Recognition of an SRPBCC family protein by an antibody Fv

This site on an SRPBCC family protein from Bacteroidota combines two kinds of chemistry. Methionine, leucine, isoleucine and proline side chains from helices, loops and a strand lie among carboxylates and amides. A binder must cover the nonpolar surface while leaving the polar groups with either water or a hydrogen-bond partner.

Target sequence: MKTIKEKISKELDASPDKVWEVISAVGGVDKWFGSMIKSCKVENGKRFCQTADGIDLVEDILEVNHETKTFRFAIPKQDMLPVEDIVEIMVVRDADNGRATVDWSGSFKATEENGKIAKEAFKNLWTMGLEEMENYIQQNL

Starting antibody Fv: VH: QITLKESGPTLVKPTQTLTLTCTFSGFDFSTSFAIISWIRQPPGKALEWLALITFLDVTDNNPSLKSRLTVTKDTSKNQVVLTMTNMDPVDTATYYCARRRSARPIDYWGQGTLVTVSS VL: DIQMTQSPSSLSTSVGDRVTITCRASQGISNRLAWYQQKPGKAPKLLIYEASTLQSGVASRFSGSGSGTDFTFTISSLQPEDVATYFCQQSYLYQLTFGQGTKLEIK

Structure prediction before any mutation:
């Protein structure tokens, strides 16, 4: 029943423009995060994904800001984790040597007990996602 | 077809360490939102949750047994391992591994293995 | 943690009778309650989840209701194959807790 926040940052061996191209497409999550996302469709300001294990996700697209390279979305209700009111933010920043750093953060509501586990689950999921995004860019862009 | 199966010793002596292995198939633990839980049931008594491990390597143990329990995984073998130290006759129970997706109840149970602790 | 108190602890009744079992949580758990059937020497079988949703392949004589802290499980007409122990489980937390069970027998 508390609001909990978590964040990771990871430097990718890819340019900020290429990383932002992937994120700002909004769709295509099944292409870059294929181990976890089986299908992805964008319609009417929403992103509809199905996880590899058959969970349906409906994500509200809240912001795509090309000036700040900021993508924000919400998952009000879902069956992946025992949390509610997920809001996630991805920010692409310039790093050294023409590379990018991605900040992936989020907030959610959970009990104190569930929040401890869910925080680590989000961090690990986001880390996996950024590793796969990096690989996708290197192989396709 | 999702299956889980417990394996390990069925008889241990007091003070020994119990090691049980849960071998599963029919799902990819590394890419699902699954949680493997260890649960025991003393003869004629209620089920008691022992520990969990998520596909993302987050673990948690029953506070009453916390220092005695360790859960690890080997995804290359589709296995989760429970280690429980300093066994006592009161720990005699059927031990189950079970799967849930985190927001849902357990949907698949192993057949269970009876572990007897006696001298 | 969340304690689950189940009643009655045992019940003996006749084929065709209506069976009612209750479960109470020590705190609000919304609809995050499941009911299981366990036959001797067997692993538990999920019957009902989210308090009232019947698991696929489960007979329609089984039903559940309730939310918050008070939950009810019903067998509308007891069949001989329903002899088992029944228990509730909260799935509100990662850390699961179970009712102590109700042993159901036929007279």
């Amino acid at each position: 029943m508390k609001t909990i926040k978590e964040k990771i940052s990871k430097e990718l061996d890819a340019s900020p423009d290429k990383v932002w191209e992937v994120i700002s497409a909004v769709g295509g999550v099944d292409k870059w995060f294929g181990s976890m996302i089986k299908s992805c469709k964008v319609e009417n300001g929403k992103r509809f994904c199905q996880t590899a294990d058959g969970i349906d996700l409906v994500e509200d697209i809240l912001e795509v800001n090309h000036e700040t390279k900021t993508f924000r979305f919400a998952i009000p209700k879902q069956d992946m984790l025992p949390v509610e009111d997920i809001v996630e933010i991805m920010v692409v920043r310039d790093a050294d040597n023409g590379r990018a750093t991605v900040d992936w953060s989020g907030s959610f509501k959970a009990t104190e007990e569930n929040g401890k586990i869910a925080k680590e689950a989000f961090k690990n999921l986001w880390t996996m996602g950024l590793e796969e995004m990096e690989n996708y860019i290197q192989q396709n862009l | 077809q999702i299956t889980l199966k417990e394996s390990g010793p069925t008889l241990v002596k007091p003070t020994q360490t119990l090691t049980l292995t849960c071998t599963f198939s029919g799902f990819d633990f590394s890419t699902s939102f699954a949680i493997i839980s260890w649960i025991r049931q003393p003869p004629g008594k209620a089920l008691e949750w022992l520990a969990l491990i998520t596909f993302l390597d987050v673990t948690d143990n029953n506070p009453s047994l916390k220092s005695r329990l360790t859960v690890t995984k080997d995804t290359s073998k589709n296995q989760v391992v429970l280690t429980m130290t300093n066994m006592d006759p009161v720990d005699t129970a059927t031990y189950y591994c079970a799967r849930r997706r985190s927001a849902r109840p357990i949907d698949y149970w192993g057949q269970g293995t009876l572990v007897t602790v006696s001298s | 943690d969340i304690q689950m108190t189940q009643s009655p602890s045992s019940l003996s009744t006749s084929v065709g009778d209506r069976v009612t079992i209750t479960c109470r949580a020590s705190q609000g758990i919304s609809n995050r309650l499941a009911w299981y059937q366990q036959k001797p020497g067997k692993a538990p079988k999920l019957l009902i989840y989210e308090a009232s949703t019947l698991q696929s392949g489960v007979a329609s004589r089984f039903s559940g209701s309730g939310s918050g802290t008070d939950f009810t499980f019903t067998i509308s007409s007891l069949q001989p194959e329903d002899v088992a122990t029944y228990f509730c489980q909260q799935s509100y937390l990662y850390q699961l807790t179970f009712g102590q069970g109700t042993k159901l027998e036929i007279k």

Residues are numbered sequentially along each chain, and antibody residues are marked heavy-chain or light-chain. All structures and outcomes here come from comparing computed predictions, and none is measured.

Design 1. Following the substitution of heavy-chain threonine 31 to isoleucine, valine 58 to tryptophan and arginine 104 to lysine, the antibody is predicted to bind far less tightly. In the starting design these residues meet, respectively, target Ser35, target Ile117 and Glu120, and target Asp79, the last through a salt bridge. The variant cannot be placed reliably, and no single substitution can be blamed. The starting design remains the parent sequence, the best so far and the basis for further changes.

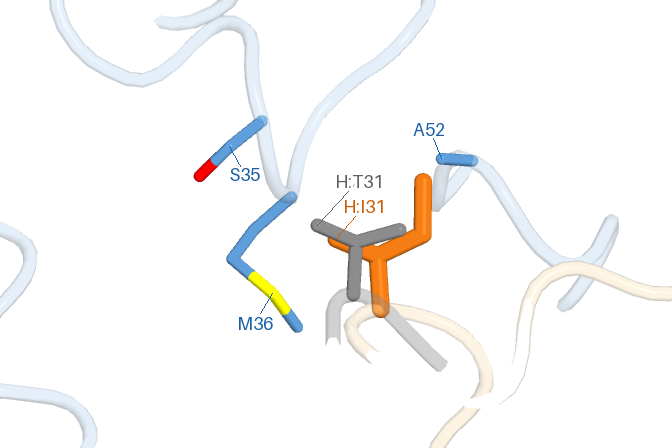
Heavy-chain threonine 31 to isoleucine near target Ser35, Met36 and Ala52, with the old side chain gray, the new one orange and target residues blue. In every panel, a dashed line is a polar contact in that particular model; the text follows the consensus of the predictions, so the two can differ.

Design 2. For heavy-chain tryptophan in place of phenylalanine 33, in CDR-H1, we would expect stronger binding than the parent's. Phenylalanine lies against target Met36, Thr51, Ile55, Met80 and Leu125, with a backbone hydrogen bond to Asp53. Tryptophan keeps all of these and reaches target Leu81, so the larger ring probably fills this nonpolar pocket more completely. Elsewhere, heavy-chain Val58 gains target Ala121, while target Asp79 loses both a contact with heavy-chain Ala103 and the nearby like charge of light-chain Glu50. The substitution is carried forward.

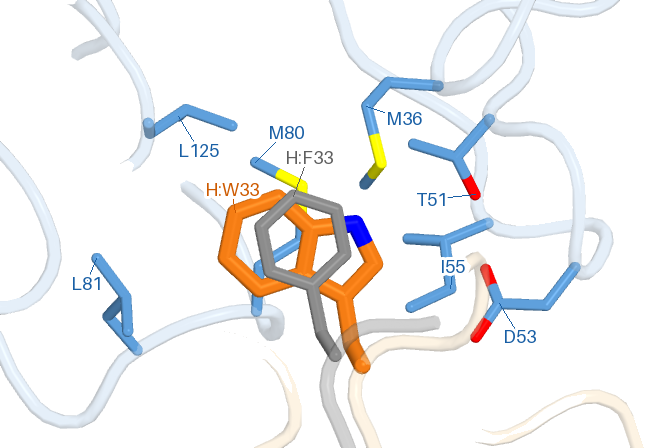
Heavy-chain phenylalanine 33 to tryptophan among target Met36, Ile55, Met80, Leu81 and Leu125.

Design 3. Taken together, heavy-chain leucine 56 to histidine, light-chain leucine 93 to methionine and light-chain tyrosine 94 to histidine may well make binding far weaker, by prediction. The original side chains cover, in order, target Ala121 and Leu125; Thr111; and Pro82, Asn114 and Ile117. Polar imidazoles may suit these largely nonpolar surfaces poorly, but no dependable structure emerges to test that idea. The parent sequence stands.

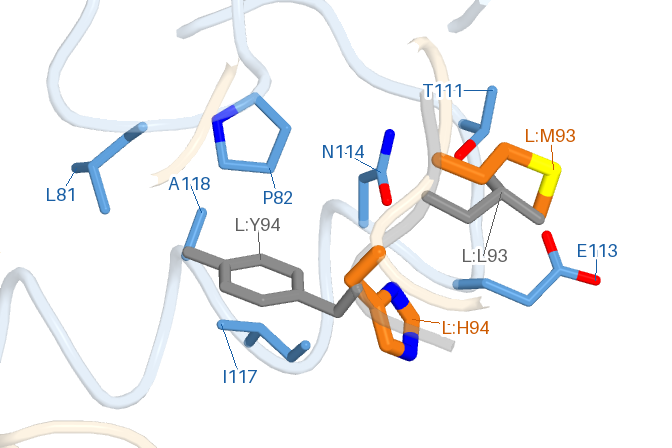
Light-chain tyrosine 94 to histidine and leucine 93 to methionine beside target Pro82, Thr111, Asn114 and Ile117.

Design 4. Heavy-chain arginine 104 to lysine, in CDR-H3, is predicted to be roughly neutral for binding. In the present parent the arginine has no persistent partner, whereas lysine rests against target Asp79. The positive charge is conserved, and the contact brings no evident advantage, so arginine stays. This suggests that lysine alone does not account for design 1, although the parents differ.

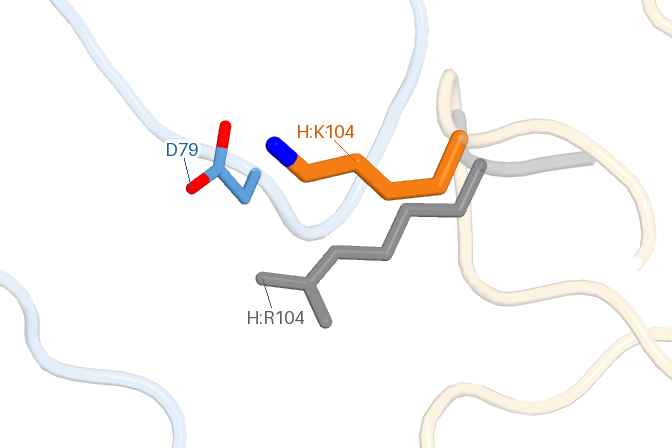
Heavy-chain arginine 104 to lysine beside target Asp79.

Design 5. Carrying heavy-chain arginine 101 to methionine, also in CDR-H3, the antibody is essentially unchanged in modelled binding. Arginine hydrogen-bonds to the backbone of target Asp53, a residue that methionine only grazes. Meanwhile heavy-chain Ser32 exchanges simple contact with that aspartate for a hydrogen bond, which may compensate. The substitution is not kept.

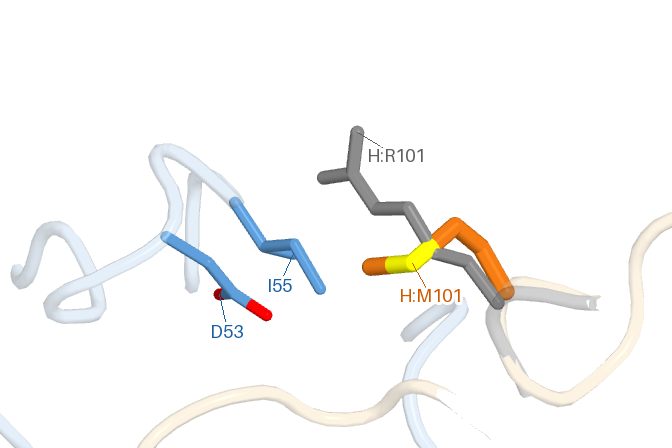
Heavy-chain arginine 101 to methionine near target Asp53 and Ile55.

Design 6. Computed affinity following heavy-chain serine 32 to tyrosine, heavy-chain leucine 56 to tyrosine and light-chain leucine 93 to threonine turns out far lower. In the parent, the serine touches target Asp53, the heavy-chain leucine lies on the helix at target Ala121 and Leu125, and the light-chain leucine meets target Thr111. Two bulky rings could crowd the interface, but the variant's placement is too uncertain to identify a cause. All three substitutions are dropped.

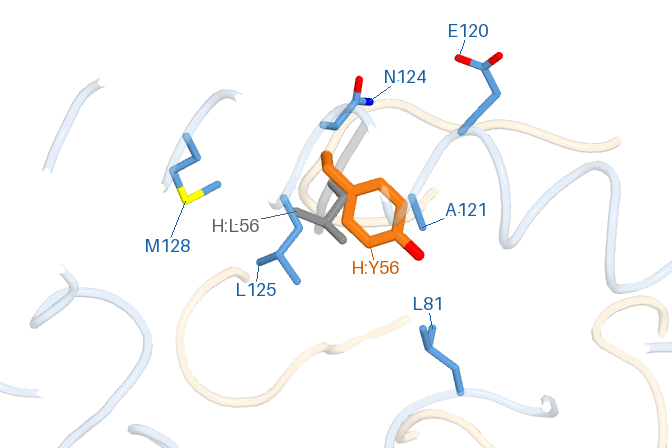
Heavy-chain leucine 56 to tyrosine, laid onto the earlier design's pose, near target Ala121, Asn124, Leu125 and Met128.

Design 7. Following heavy-chain valine 58 to glutamine, in CDR-H2, the antibody is predicted to bind much less tightly. Glutamine retains valine's contacts with target Ile117, Glu120 and Ala121 and adds a hydrogen bond to the Ile117 backbone, while heavy-chain Phe55 gains target Leu125. However, heavy-chain Ser102 loses its hydrogen bond to the backbone of target Leu81, and light-chain Glu50 again approaches the like charge of target Asp79. These shifts, with the cost of removing water from an amide, may outweigh the gains. Valine is retained.

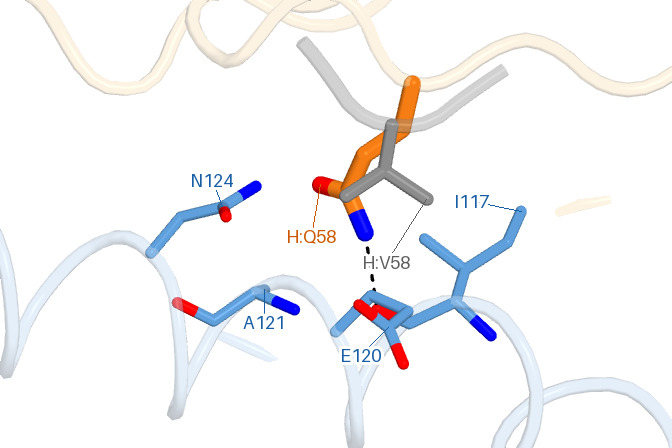
Heavy-chain valine 58 to glutamine against target Ile117, Glu120, Ala121 and Asn124.

Design 8. Taken alone, light-chain tyrosine 94 to histidine, in CDR-L3, is expected to weaken binding greatly. Histidine still touches target Pro82 and Ile117 and keeps the backbone hydrogen bond to Asn114, but no longer packs against that asparagine. Light-chain Leu93 gains target Glu113, and heavy-chain Arg101 loses its bond to target Asp53. A smaller, more polar ring seems a poor cover for this patch and may have contributed to the result of design 3. The parent sequence is unchanged.

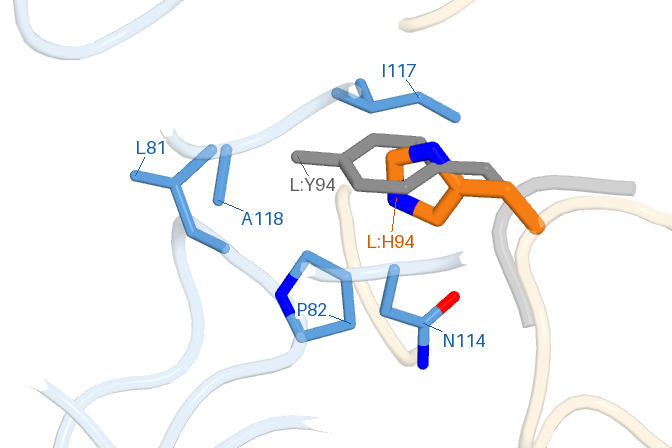
Light-chain tyrosine 94 to histidine among target Pro82, Asn114 and Ile117.

Design 9. Heavy-chain valine 58 to methionine is predicted to be strongly detrimental to binding. Valine sits against target Ile117, Glu120 and Ala121, whereas the methionine variant finds no trustworthy binding arrangement. Since both polar glutamine and nonpolar methionine fare badly, the likely requirement at this helix is a short, compact side chain. Valine again stays.

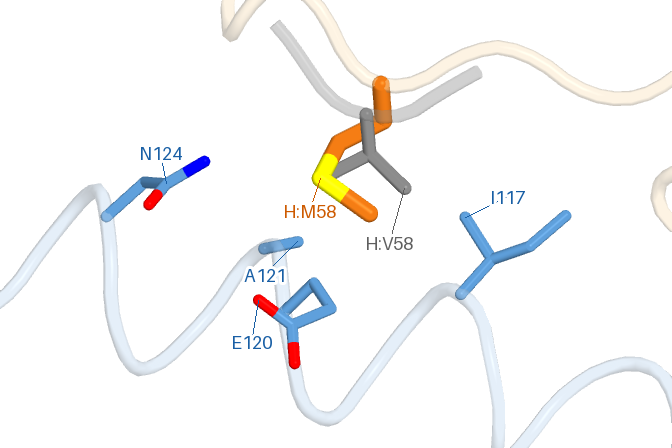
Heavy-chain valine 58 to methionine near target Ile117, Glu120, Ala121 and Asn124.

Design 10. Carrying light-chain tyrosine 94 to phenylalanine, the antibody is improved in predicted binding. The residue preserves its contacts with target Pro82, Asn114 and Ile117, including the backbone hydrogen bond, and now also meets target Leu81. Removing the hydroxyl plausibly lets the ring settle against that nonpolar side chain. This design becomes the parent sequence.

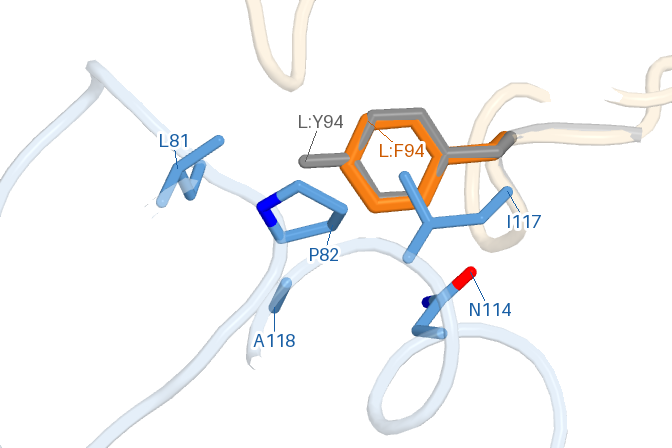
Light-chain tyrosine 94 to phenylalanine among target Leu81, Pro82, Asn114 and Ile117.

Design 11. Modelled affinity following light-chain arginine 32 to lysine, in CDR-L1, turns out about the same. Neither side chain engages the target consistently, and both carry a positive charge, so the interface has little reason to respond. The substitution is set aside.

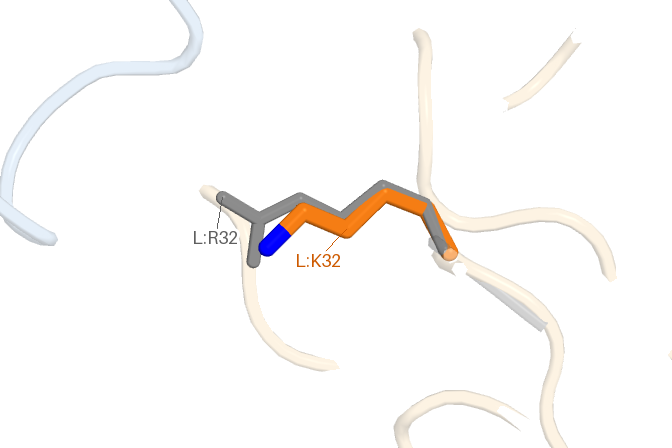
Light-chain arginine 32 to lysine, with no target residue close enough to draw.

Design 12. Following heavy-chain isoleucine 35 to threonine, light-chain phenylalanine 94 to tyrosine and light-chain leucine 96 to valine, the antibody is predicted to bind more tightly. The restored tyrosine gives up target Leu81, and the other two positions make no lasting target contact before or after. Heavy-chain Leu52, however, now reaches target Ile117. The two smaller side chains may let the loops settle differently, though no substitution can be credited separately. All three are carried forward.

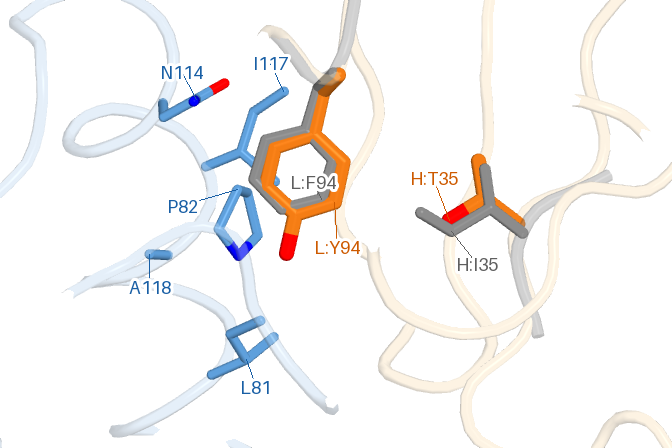
Light-chain phenylalanine 94 to tyrosine and heavy-chain isoleucine 35 to threonine, with target Leu81, Pro82, Asn114 and Ile117.

Design 13. For the heavy-chain phenylalanine 55 to serine variant, in CDR-H2, we would expect stronger binding than the parent's. Phenylalanine leans on target Met36, whereas serine has no regular partner, and heavy-chain Leu56 also stops packing against target Asn124. These lost contacts do not explain the improvement. Serine enters the parent sequence.

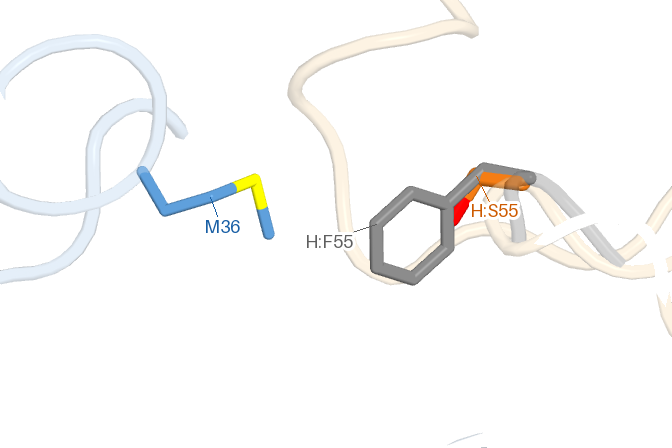
Heavy-chain phenylalanine 55 to serine beside target Met36.

Design 14. Taken alone, heavy-chain alanine 34 to valine may well leave predicted binding as it is. Although this CDR-H1 position adjoins heavy-chain Trp33, neither alanine nor valine maintains contact with the target. The added bulk appears tolerated without benefit, and alanine is kept.

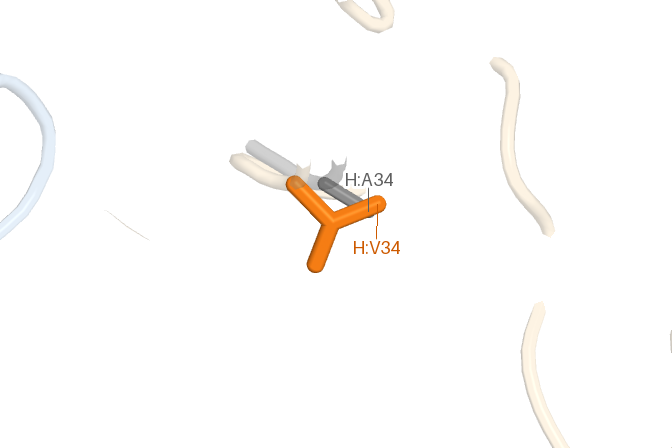
Heavy-chain alanine 34 to valine, with no target residue within drawing range.

Design 15. Light-chain threonine 53 to serine, in CDR-L2, is expected to be about neutral for binding. The change keeps a hydroxyl and removes a methyl group at a position that has no stable hold on the target in either form. Threonine remains.

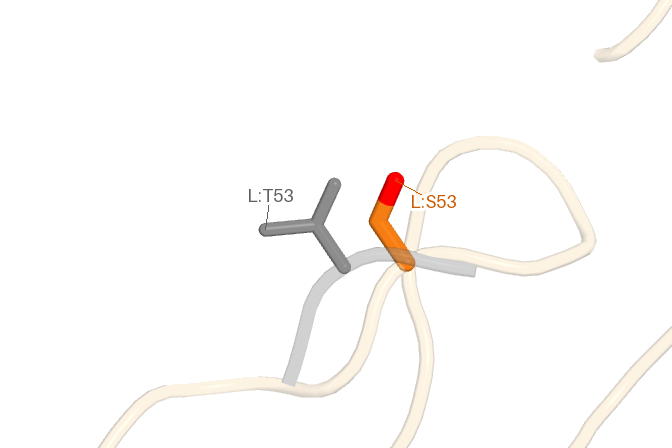
Light-chain threonine 53 to serine, with no target residue near enough to show.

Design 16. Carrying heavy-chain isoleucine 36 to leucine, serine 102 to threonine and arginine 104 to lysine, the antibody is practically unchanged in computed binding. The first position stays out of regular contact. Serine touches target Asp79 and Met80, whereas threonine covers target Met80, Leu81 and Pro82 and hydrogen-bonds to the Met80 backbone. Lysine, however, loses the salt bridge that arginine makes with target Asp79 in this parent. Gain and loss may cancel, and none of the three is adopted.

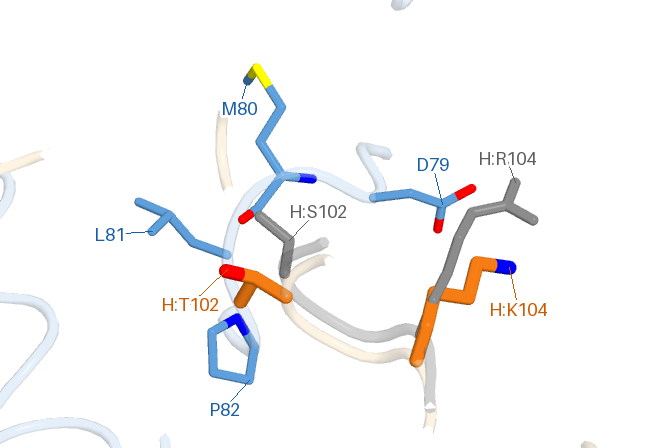
Heavy-chain serine 102 to threonine and arginine 104 to lysine beside target Asp79, Met80, Leu81 and Pro82.

The best sequence overall is design 13, which has a confidently modelled interface and is predicted to bind far better than the start. It differs from the start by heavy-chain Trp33, Thr35 and Ser55 and light-chain Val96.

Final sequence: VH: QITLKESGPTLVKPTQTLTLTCTFSGFDFSTSWATISWIRQPPGKALEWLALITSLDVTDNNPSLKSRLTVTKDTSKNQVVLTMTNMDPVDTATYYCARRRSARPIDYWGQGTLVTVSS VL: DIQMTQSPSSLSTSVGDRVTITCRASQGISNRLAWYQQKPGKAPKLLIYEASTLQSGVASRFSGSGSGTDFTFTISSLQPEDVATYFCQQSYLYQVTFGQGTKLEIK

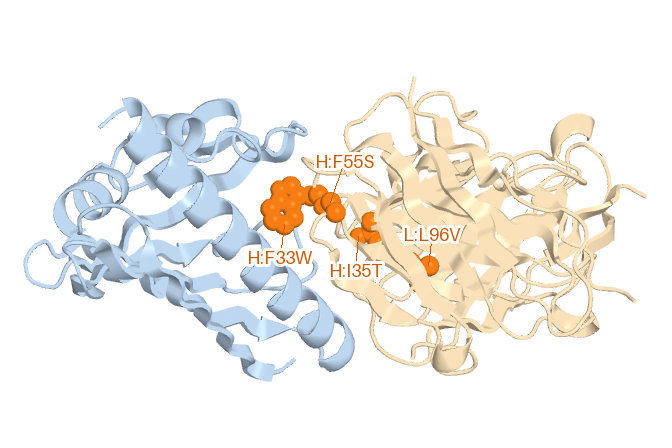
The whole final complex, with the target pale blue, the antibody pale orange and side chains that differ from the start as orange spheres.

The predictions favor an interface built on two aromatic residues. Heavy-chain position 33 does better with tryptophan, in the pocket lined by target Met36, Ile55, Met80, Leu81 and Leu125. Light-chain position 94 suits phenylalanine or tyrosine over target Pro82 and Ile117, with a backbone hydrogen bond to Asn114. Phenylalanine wins the direct comparison, although the best design has tyrosine alongside smaller residues at heavy-chain 35 and light-chain 96.

Along the target helix, the predictions favor aliphatic side chains, with compact valine at heavy-chain 58 and probably leucine at heavy-chain 56, whose replacement is tested only in combination. At heavy-chain 55, small polar serine is preferred to phenylalanine. The CDR-H3 arginines near target Asp53 and Asp79 each tolerate the replacement tried. The choices to avoid are histidine at light-chain 94, long or bulky side chains at heavy-chain 58 even when they add a hydrogen bond, and, less certainly, aromatic rings at heavy-chain 56.